Interviewer: The target is a NUDIX domain-containing protein from Desulfobacterales.

Its sequence is: MNAMAPFDVDFAREMIRTTAHPDSGGDHLKKASVFMLMRTPETDPTILAILKADNKGYPWANQVAFPGGHQDPVDPSSLSTAYRELEEETGILPDQVDLIGSLGHFQTIKSTEIEAFFGIWHGEEEEVVYDTSEIARIVMIPLGEVVKTHHEKAYSGRVPGWDELLYPVEDMAVWGATARIFHYFTELLLV

The starting minibinder, our first template, is: MSSFEEFMEELEEIKKMAKEDKEEVRKKLRKLFLRVVKDTSLSPDEKNILKKEMKDLFFEVIIEN

A model of the two together, with the target as the first chain:
Amino acid sequence: MNAMAPFDVDFAREMIRTTAHPDSGGDHLKKASVFMLMRTPETDPTILAILKADNKGYPWANQVAFPGGHQDPVDPSSLSTAYRELEEETGILPDQVDLIGSLGHFQTIKSTEIEAFFGIWHGEEEEVVYDTSEIARIVMIPLGEVVKTHHEKAYSGRVPGWDELLYPVEDMAVWGATARIFHYFTELLLV
Amino acid sequence: MSSFEEFMEELEEIKKMAKEDKEEVRKKLRKLFLRVVKDTSLSPDEKNILKKEMKDLFFEVIIEN
């Protein structure tokens, strides 16, 4: 039995609508967008993530991220960036996603600002089509694993430091800005 | 009684039912959480205390059991 199921999408929509999310740090930051997608909210709430290919002699191949990337000059908005990168990296189309809303802005150590969007994806993992020059593999993260770590590491009610905040996933880890987004999501929505 | 004390009393009532009906506890926690977030009289510190208490109860009752 999955204790995280069902994930209450109506509650999540209302919370996102009524919350003042983290503000942008300003125009000087390089802009990126990511899409945090949940599958099967009713039965097995699971977050879609990717392990990006890193062909530059990587020492941190176990880093996991949401689909996303930098804003392109042709993108009319940060949301457009999120949808474009999602399709490029996973083949997932906008009409397969119920957009819930923005989780706000998260700055990386390297002066990049990420706007994170949350939505429900209605597809199956087998439907993902990705470019192996960009993506090493798809990672499906059960929401219960995130919550378990969040509780065990005593992350509730505070913002852990960059070096402390880490969510193990399989033999990999979520850290950095991706971990900050998971932390915020958990603090905001998981009750 | 202050708004903070009123919310704490509601949370204590939810804690009392935790052994009996987990699904009802989840529903009540979500409603209370949303009311705390929307409340205009609580200080940021008071909201953080209440949110943490509700998060702890969620894990203790709903995830671990």

Designer: All structures and binding outcomes here are computed predictions, not measurements.

Interviewer: The first mutant changes the binder's Leu34 to His and Phe59 to His. What happens?

Designer: Predicted binding is much weaker. In the template, Leu34 on helix 2 rests against the target's Glu14 and Met15, and Phe59 on helix 3 against its Val147 and His151. The mutant cannot be placed reliably. Histidine may be too polar for one or both patches.

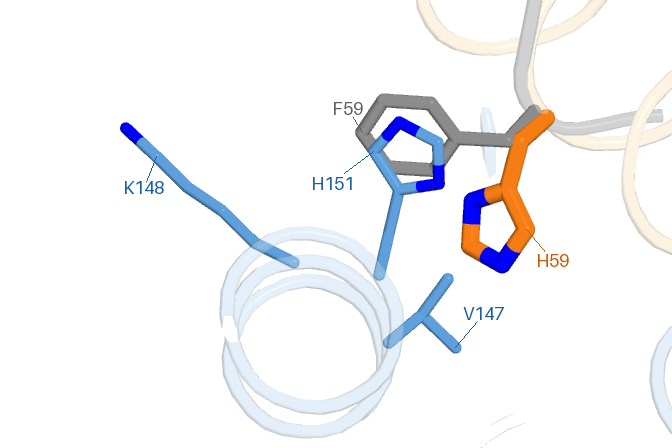
Phe59 to His, overlaid on the template's pose, with the old side chain gray, the new one orange, and target Val147, Lys148 and His151 blue. Each close-up shows one of several predicted models, with close polar atoms joined by dashes; the text goes by what most predictions agree on, which may be fewer bonds.

Interviewer: What about Arg30 to Asn with Phe33 to Arg, both on helix 2?

Designer: Predicted affinity decreases. Position 30 still touches target Phe11 but loses its salt bridge to Asp8. Position 33 trades target Met15 for Phe11, keeps Val191, and hydrogen bonds to the backbone of Leu188, Leu189 and Val191. The binder's Lys55 also loses contacts. The missing salt bridge could matter, though neither substitution is isolated.

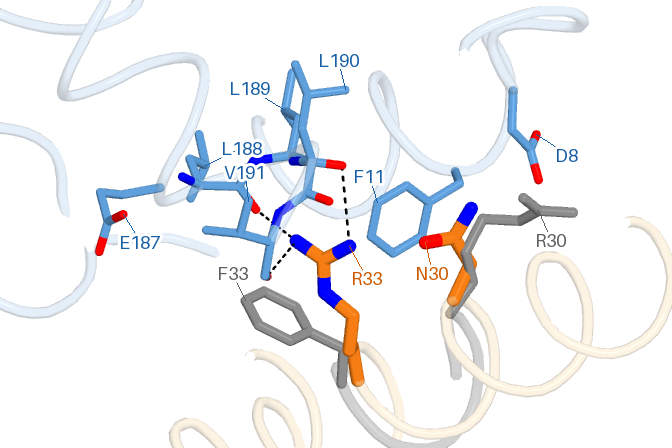
Arg30 to Asn and Phe33 to Arg, with target Asp8, Phe11 and Glu187 through Val191.

Interviewer: And Arg26 to Leu with Lys55 to Asn?

Designer: This mutant is far inferior by the score. Arg26, on helix 2, hydrogen bonds to the target backbone at Ala3, Ala5 and Pro6, and Lys55, on helix 3, does so at Thr186, Glu187 and Leu190. No dependable arrangement emerges for the mutant. Leucine's side chain cannot make such bonds, and asparagine may be too short.

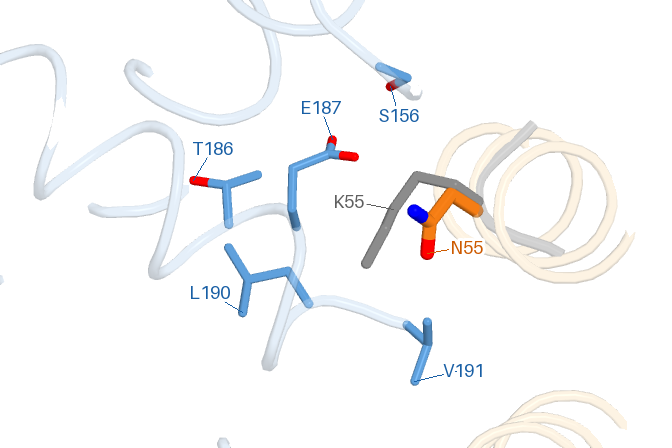
Lys55 to Asn, overlaid on the template's pose, with target Thr186, Glu187, Leu190 and Val191.

Interviewer: How does Leu34 to Arg fare alongside Phe58 to Tyr?

Designer: Predicted binding is weaker, and the mutant's placement is uncertain. Leu34 lies against target Glu14 and Met15, while Phe58, on helix 3, meets target Met4, Leu190 and Val191. A charge or a hydroxyl may be hard to accommodate among these mostly nonpolar neighbors.

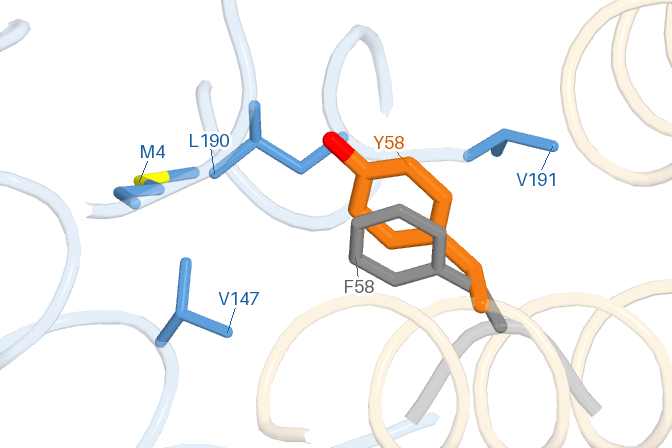
Phe58 to Tyr, with target Met4, Val147, Leu190 and Val191.

Interviewer: What comes of Arg26 to Ile and Arg30 to Met?

Designer: Predicted affinity decreases sharply, with no trustworthy pose to inspect. These hydrophobic side chains can replace neither Arg26's bonds to the target backbone nor Arg30's salt bridge with target Asp8. Either loss could be responsible.

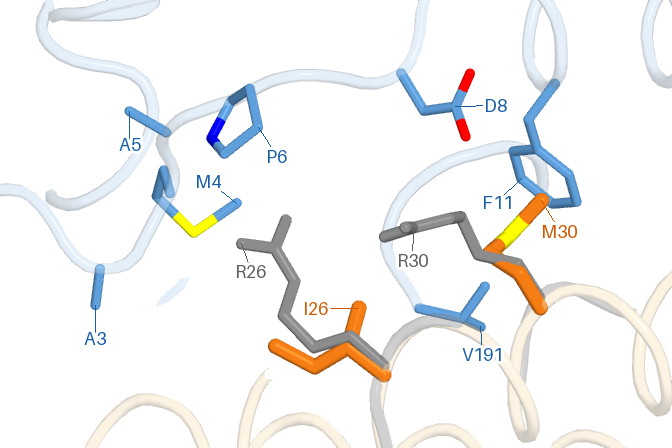
Arg26 to Ile and Arg30 to Met, overlaid on the template's pose, with target Ala3, Ala5, Pro6, Asp8 and Phe11.

Interviewer: And Lys55 to Gln on its own?

Designer: It is inferior by the score, and its docking is unresolved. Glutamine can donate hydrogen bonds, but it is shorter than lysine and neutral. It probably holds the backbone carbonyls of target Thr186, Glu187 and Leu190 less well, while offering little in exchange.

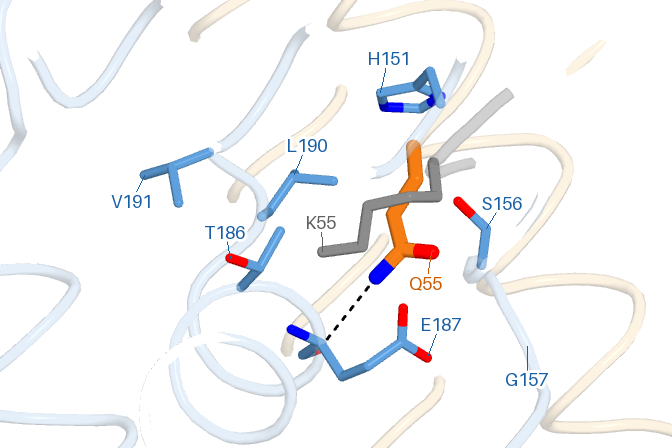
Lys55 to Gln, with target residues including Thr186, Glu187 and Leu190.

Interviewer: Suppose we change Val37 to Ala and Lys55 to Glu.

Designer: Predicted binding is far weaker. The new contacts are uncertain, but alanine shortens a helix 2 side chain that touches target Met15. Glutamate brings negative charge to where lysine meets target Glu187 and backbone carbonyls, so repulsion may contribute.

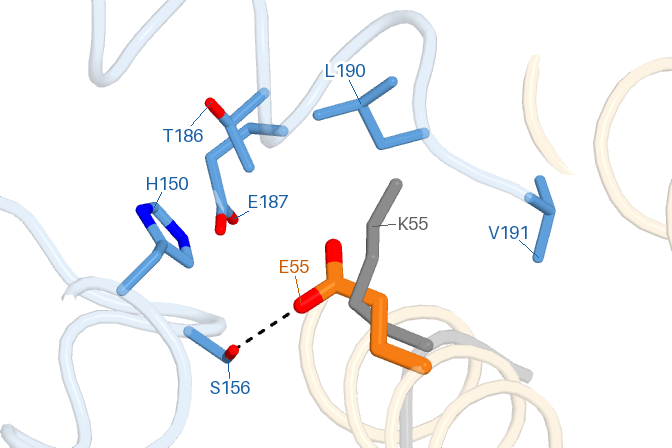
Lys55 to Glu, with target Thr186, Glu187, Leu190 and Val191.

Interviewer: What do Phe58 to Gln and Phe59 to Gln do?

Designer: They bring a large decrease in predicted affinity, and the binder finds no convincing position. The template's rings cover target Met4, Leu190, Val191, Val147 and His151. Flexible polar amides are probably poor replacements on that largely hydrophobic surface.

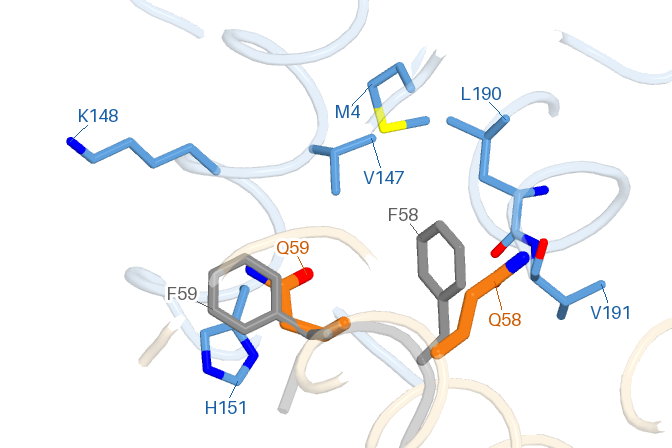
Phe58 to Gln and Phe59 to Gln, overlaid on the template's pose, with target Met4, Val147, His151, Leu190 and Val191.

Interviewer: How about Lys52 to Glu with Phe59 to Val?

Designer: By the score it is much inferior, and its pose is unreliable. Lys52, on helix 3, has no consistent target partner in this template, although reversing its charge could still matter. Valine may be too small to span target Val147 and His151 as Phe59 does.

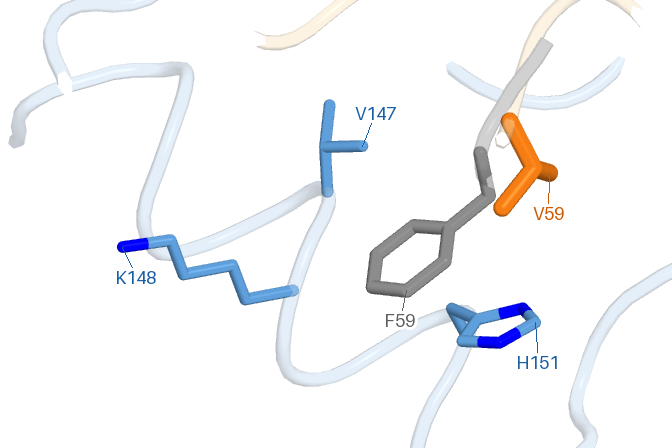
Phe59 to Val, with target Val147, Lys148 and His151.

Interviewer: And Leu34 to Phe with Phe59 to Tyr?

Designer: Predicted binding is much stronger, and this becomes the template. Phe34 keeps target Glu14 and Met15 and adds Phe11. Tyr59 keeps target Val147 and His151 and adds Lys148. The pose shifts too: the binder's Leu29 and Phe33 reach target Leu190, while Arg26 gives up its bonds to target Ala5 and Pro6. Larger aromatic side chains seem to fill these patches better, but the credit belongs to the pair.

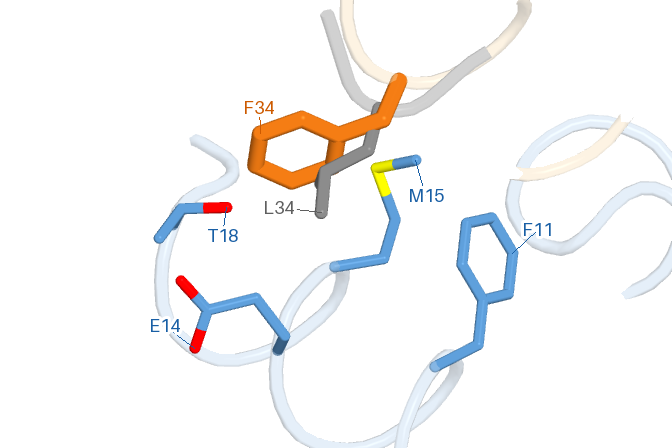
Leu34 to Phe, with target Phe11, Glu14, Met15 and Thr18.

Interviewer: From that template, what follows from Lys38 to His and Lys55 to Phe?

Designer: Predicted affinity increases, and both substitutions are carried forward. On helix 2, His38 retains lysine's hydrogen bonds to target Thr18 but not the one to Thr19. Position 55 leaves target Thr186, Glu187 and Leu190 to nestle against Val147, His150, His151 and Ser156. Unlike the earlier polar replacements, a ring may repay the lost backbone bonds with new packing, though its effect is not separated from that of His38.

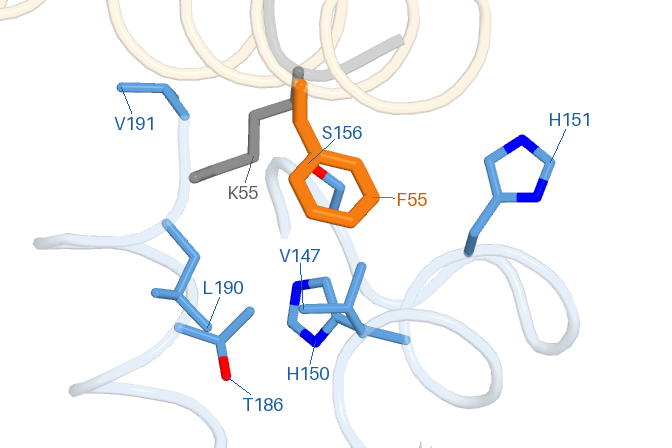
Lys55 to Phe, with target Val147, His150, His151 and Ser156.

Interviewer: What about Arg26 to His with Asp56 to Tyr?

Designer: Predicted binding is essentially unchanged, so the template stays. His26 preserves the bond that Arg26 now makes to the backbone of target Val191. On helix 3, Tyr56 leans on target His151, which aspartate only grazes. Meanwhile the binder's Phe58 loses target Met4 and its Ile63 loses target Ala3, so gains and losses may cancel.

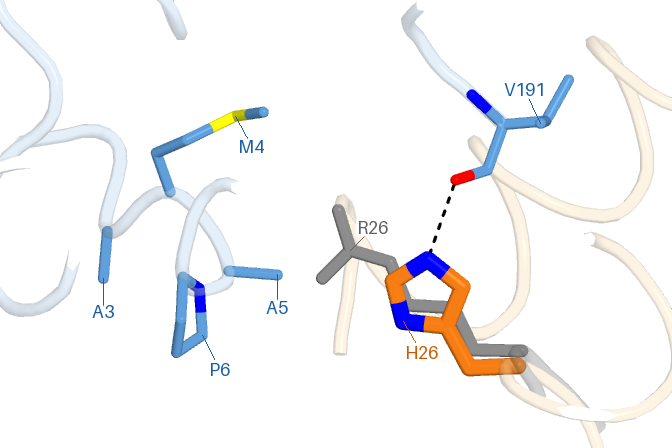
Arg26 to His, with target Ala3 through Pro6 and Val191.

Interviewer: How does Phe58 to Tyr do by itself?

Designer: Predicted affinity decreases. The ring keeps target Val191 but swaps Met4 for Leu190, and the binder's Ile63 parts from target Ala3. The only addition is a hydroxyl, which suggests that this site prefers a wholly nonpolar ring.

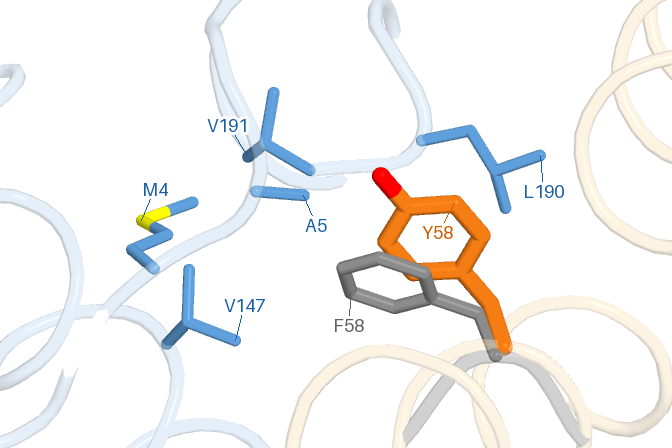
Phe58 to Tyr, with target Met4, Ala5, Val147, Leu190 and Val191.

Interviewer: And Ile63 to Asn, near the end of helix 3?

Designer: It is about level by the score and is not kept. Isoleucine touches target Ala3 and Met4, whereas asparagine has no lasting contact. That packing apparently contributes little.

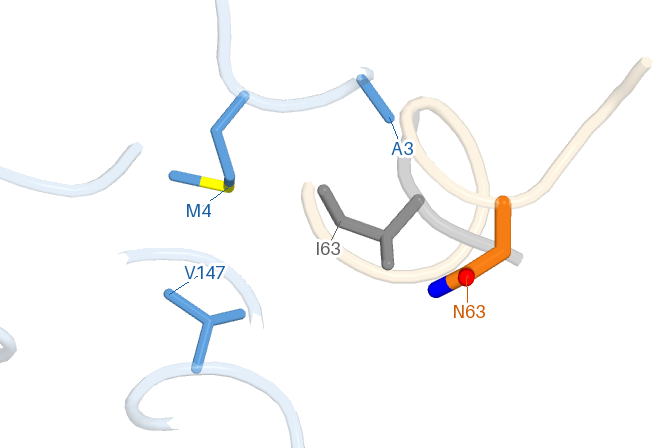
Ile63 to Asn, with target Ala3, Met4 and Val147.

Interviewer: What happens with Tyr59 to His?

Designer: Predicted binding becomes much weaker. Histidine retains target His151 but loses Val147 and Lys148. The binder's Phe55 also slips from target Val147 toward Glu187 and Leu190, and its Lys52 loses target Ser156. A large ring at 59 appears to seat this whole stretch of helix 3.

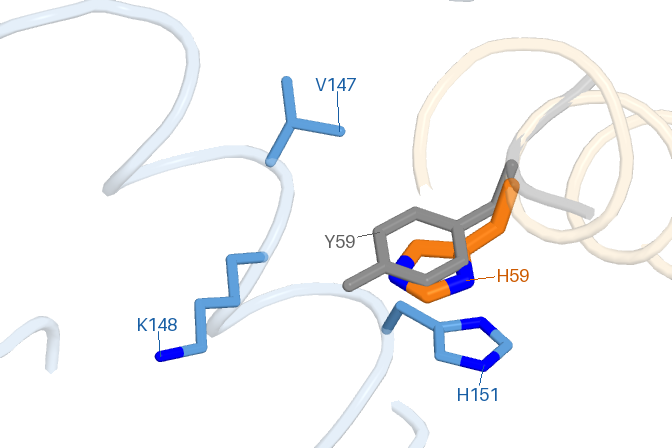
Tyr59 to His, with target Val147, Lys148 and His151.

Interviewer: And Arg30 to Lys together with Tyr59 to Asn?

Designer: Predicted affinity decreases steeply. Although still positive, Lys30 loses target Asp8 and Val191, keeping only Phe11. Asn59 hydrogen bonds to target His151 but no longer reaches Val147 or Lys148. That resembles the histidine mutant, so the cost of Lys30 itself is unclear.

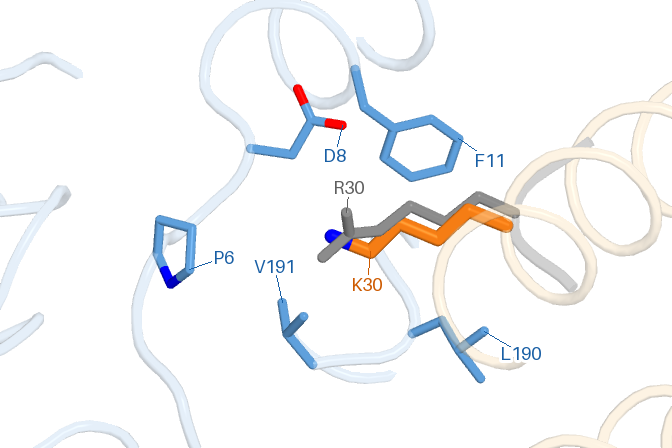
Arg30 to Lys, with target Asp8, Phe11 and Val191.

Interviewer: What does Lys52 to Trp do?

Designer: It is far inferior by the score. Lysine touches target Ser156 in this template, and so does tryptophan. The binder's Asn48 loses target Gly157 and its Ile63 loses target Ala3, but these small changes do not explain so large a drop.

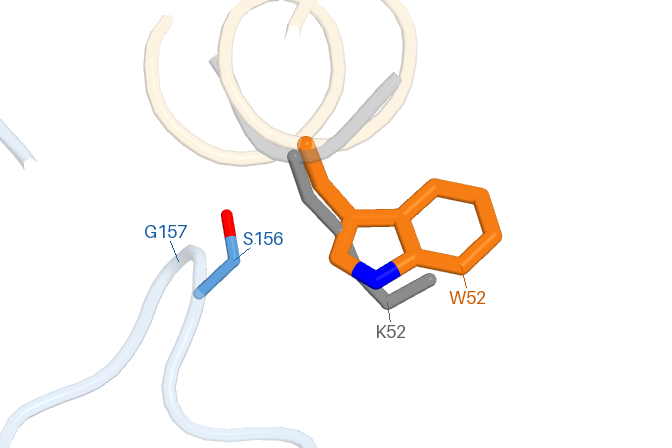
Lys52 to Trp, with target Ser156 and Gly157.

Interviewer: And Phe33 to His?

Designer: Predicted binding is stronger, and the substitution is kept. Phenylalanine sits against target Met15, Leu188 and Val191. Histidine stays against Val191 and hydrogen bonds to the target backbone at Glu187 and Leu188, so a compact polar ring seems to suit this helix end. Arginine here also bonds to the backbone, but that mutant has an earlier template and lacks Arg30, which prevents a direct comparison.

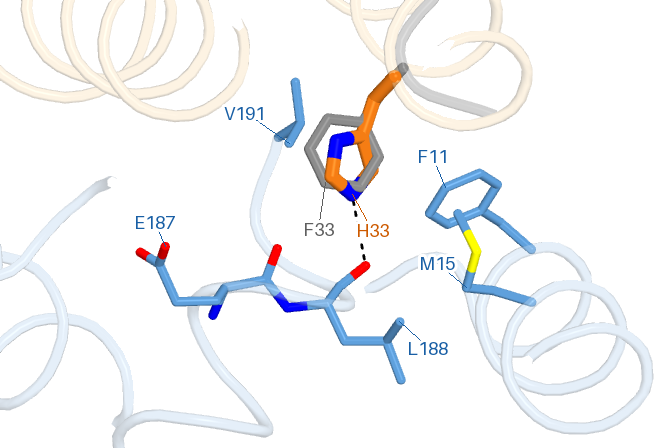
Phe33 to His, with target Phe11, Met15, Glu187, Leu188 and Val191.

Interviewer: Which design comes out best overall?

Designer: That one, with far stronger predicted binding than the start. It combines Phe33 to His, Leu34 to Phe, Lys38 to His, Lys55 to Phe and Phe59 to Tyr.

Its sequence is: MSSFEEFMEELEEIKKMAKEDKEEVRKKLRKLHFRVVHDTSLSPDEKNILKKEMFDLFYEVIIEN

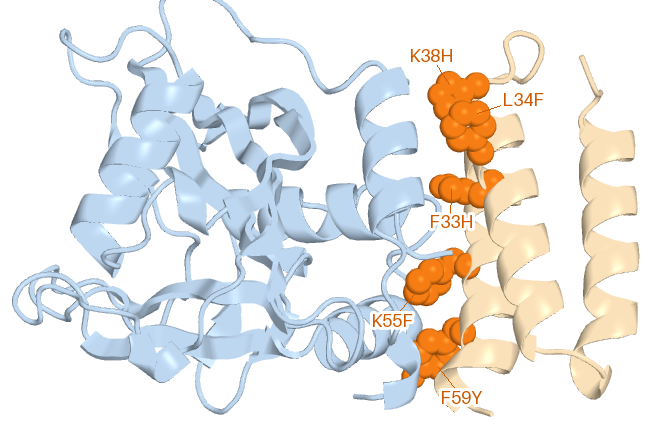
The final complex, with the target pale blue, the binder pale orange, and side chains that differ from the start as orange spheres.

Interviewer: So what does this target want from a binder?

Designer: On helix 3, the predictions favor an aromatic cluster: Tyr59 across target Val147, Lys148 and His151, Phe55 beside it reaching target His150 and Ser156, and Phe58 on target Met4 and Val191. On helix 2, they favor Arg30 pairing with target Asp8, His33 bonding to the backbone of target Glu187 and Leu188, hydrophobic Phe34 and Val37 around target Met15, and a hydrogen bonding partner for target Thr18 at 38. Single substitutions support the choices at 33, 58 and 59, while the others rest on paired changes. Binder position 63 looks tolerant.

The predictions argue against smaller side chains at 59, added polarity at 58, tryptophan at 52, and an amide or acid at 55. Every mutant that replaces Arg30 also fares worse, always alongside another substitution, so keeping its salt bridge is the cautious choice.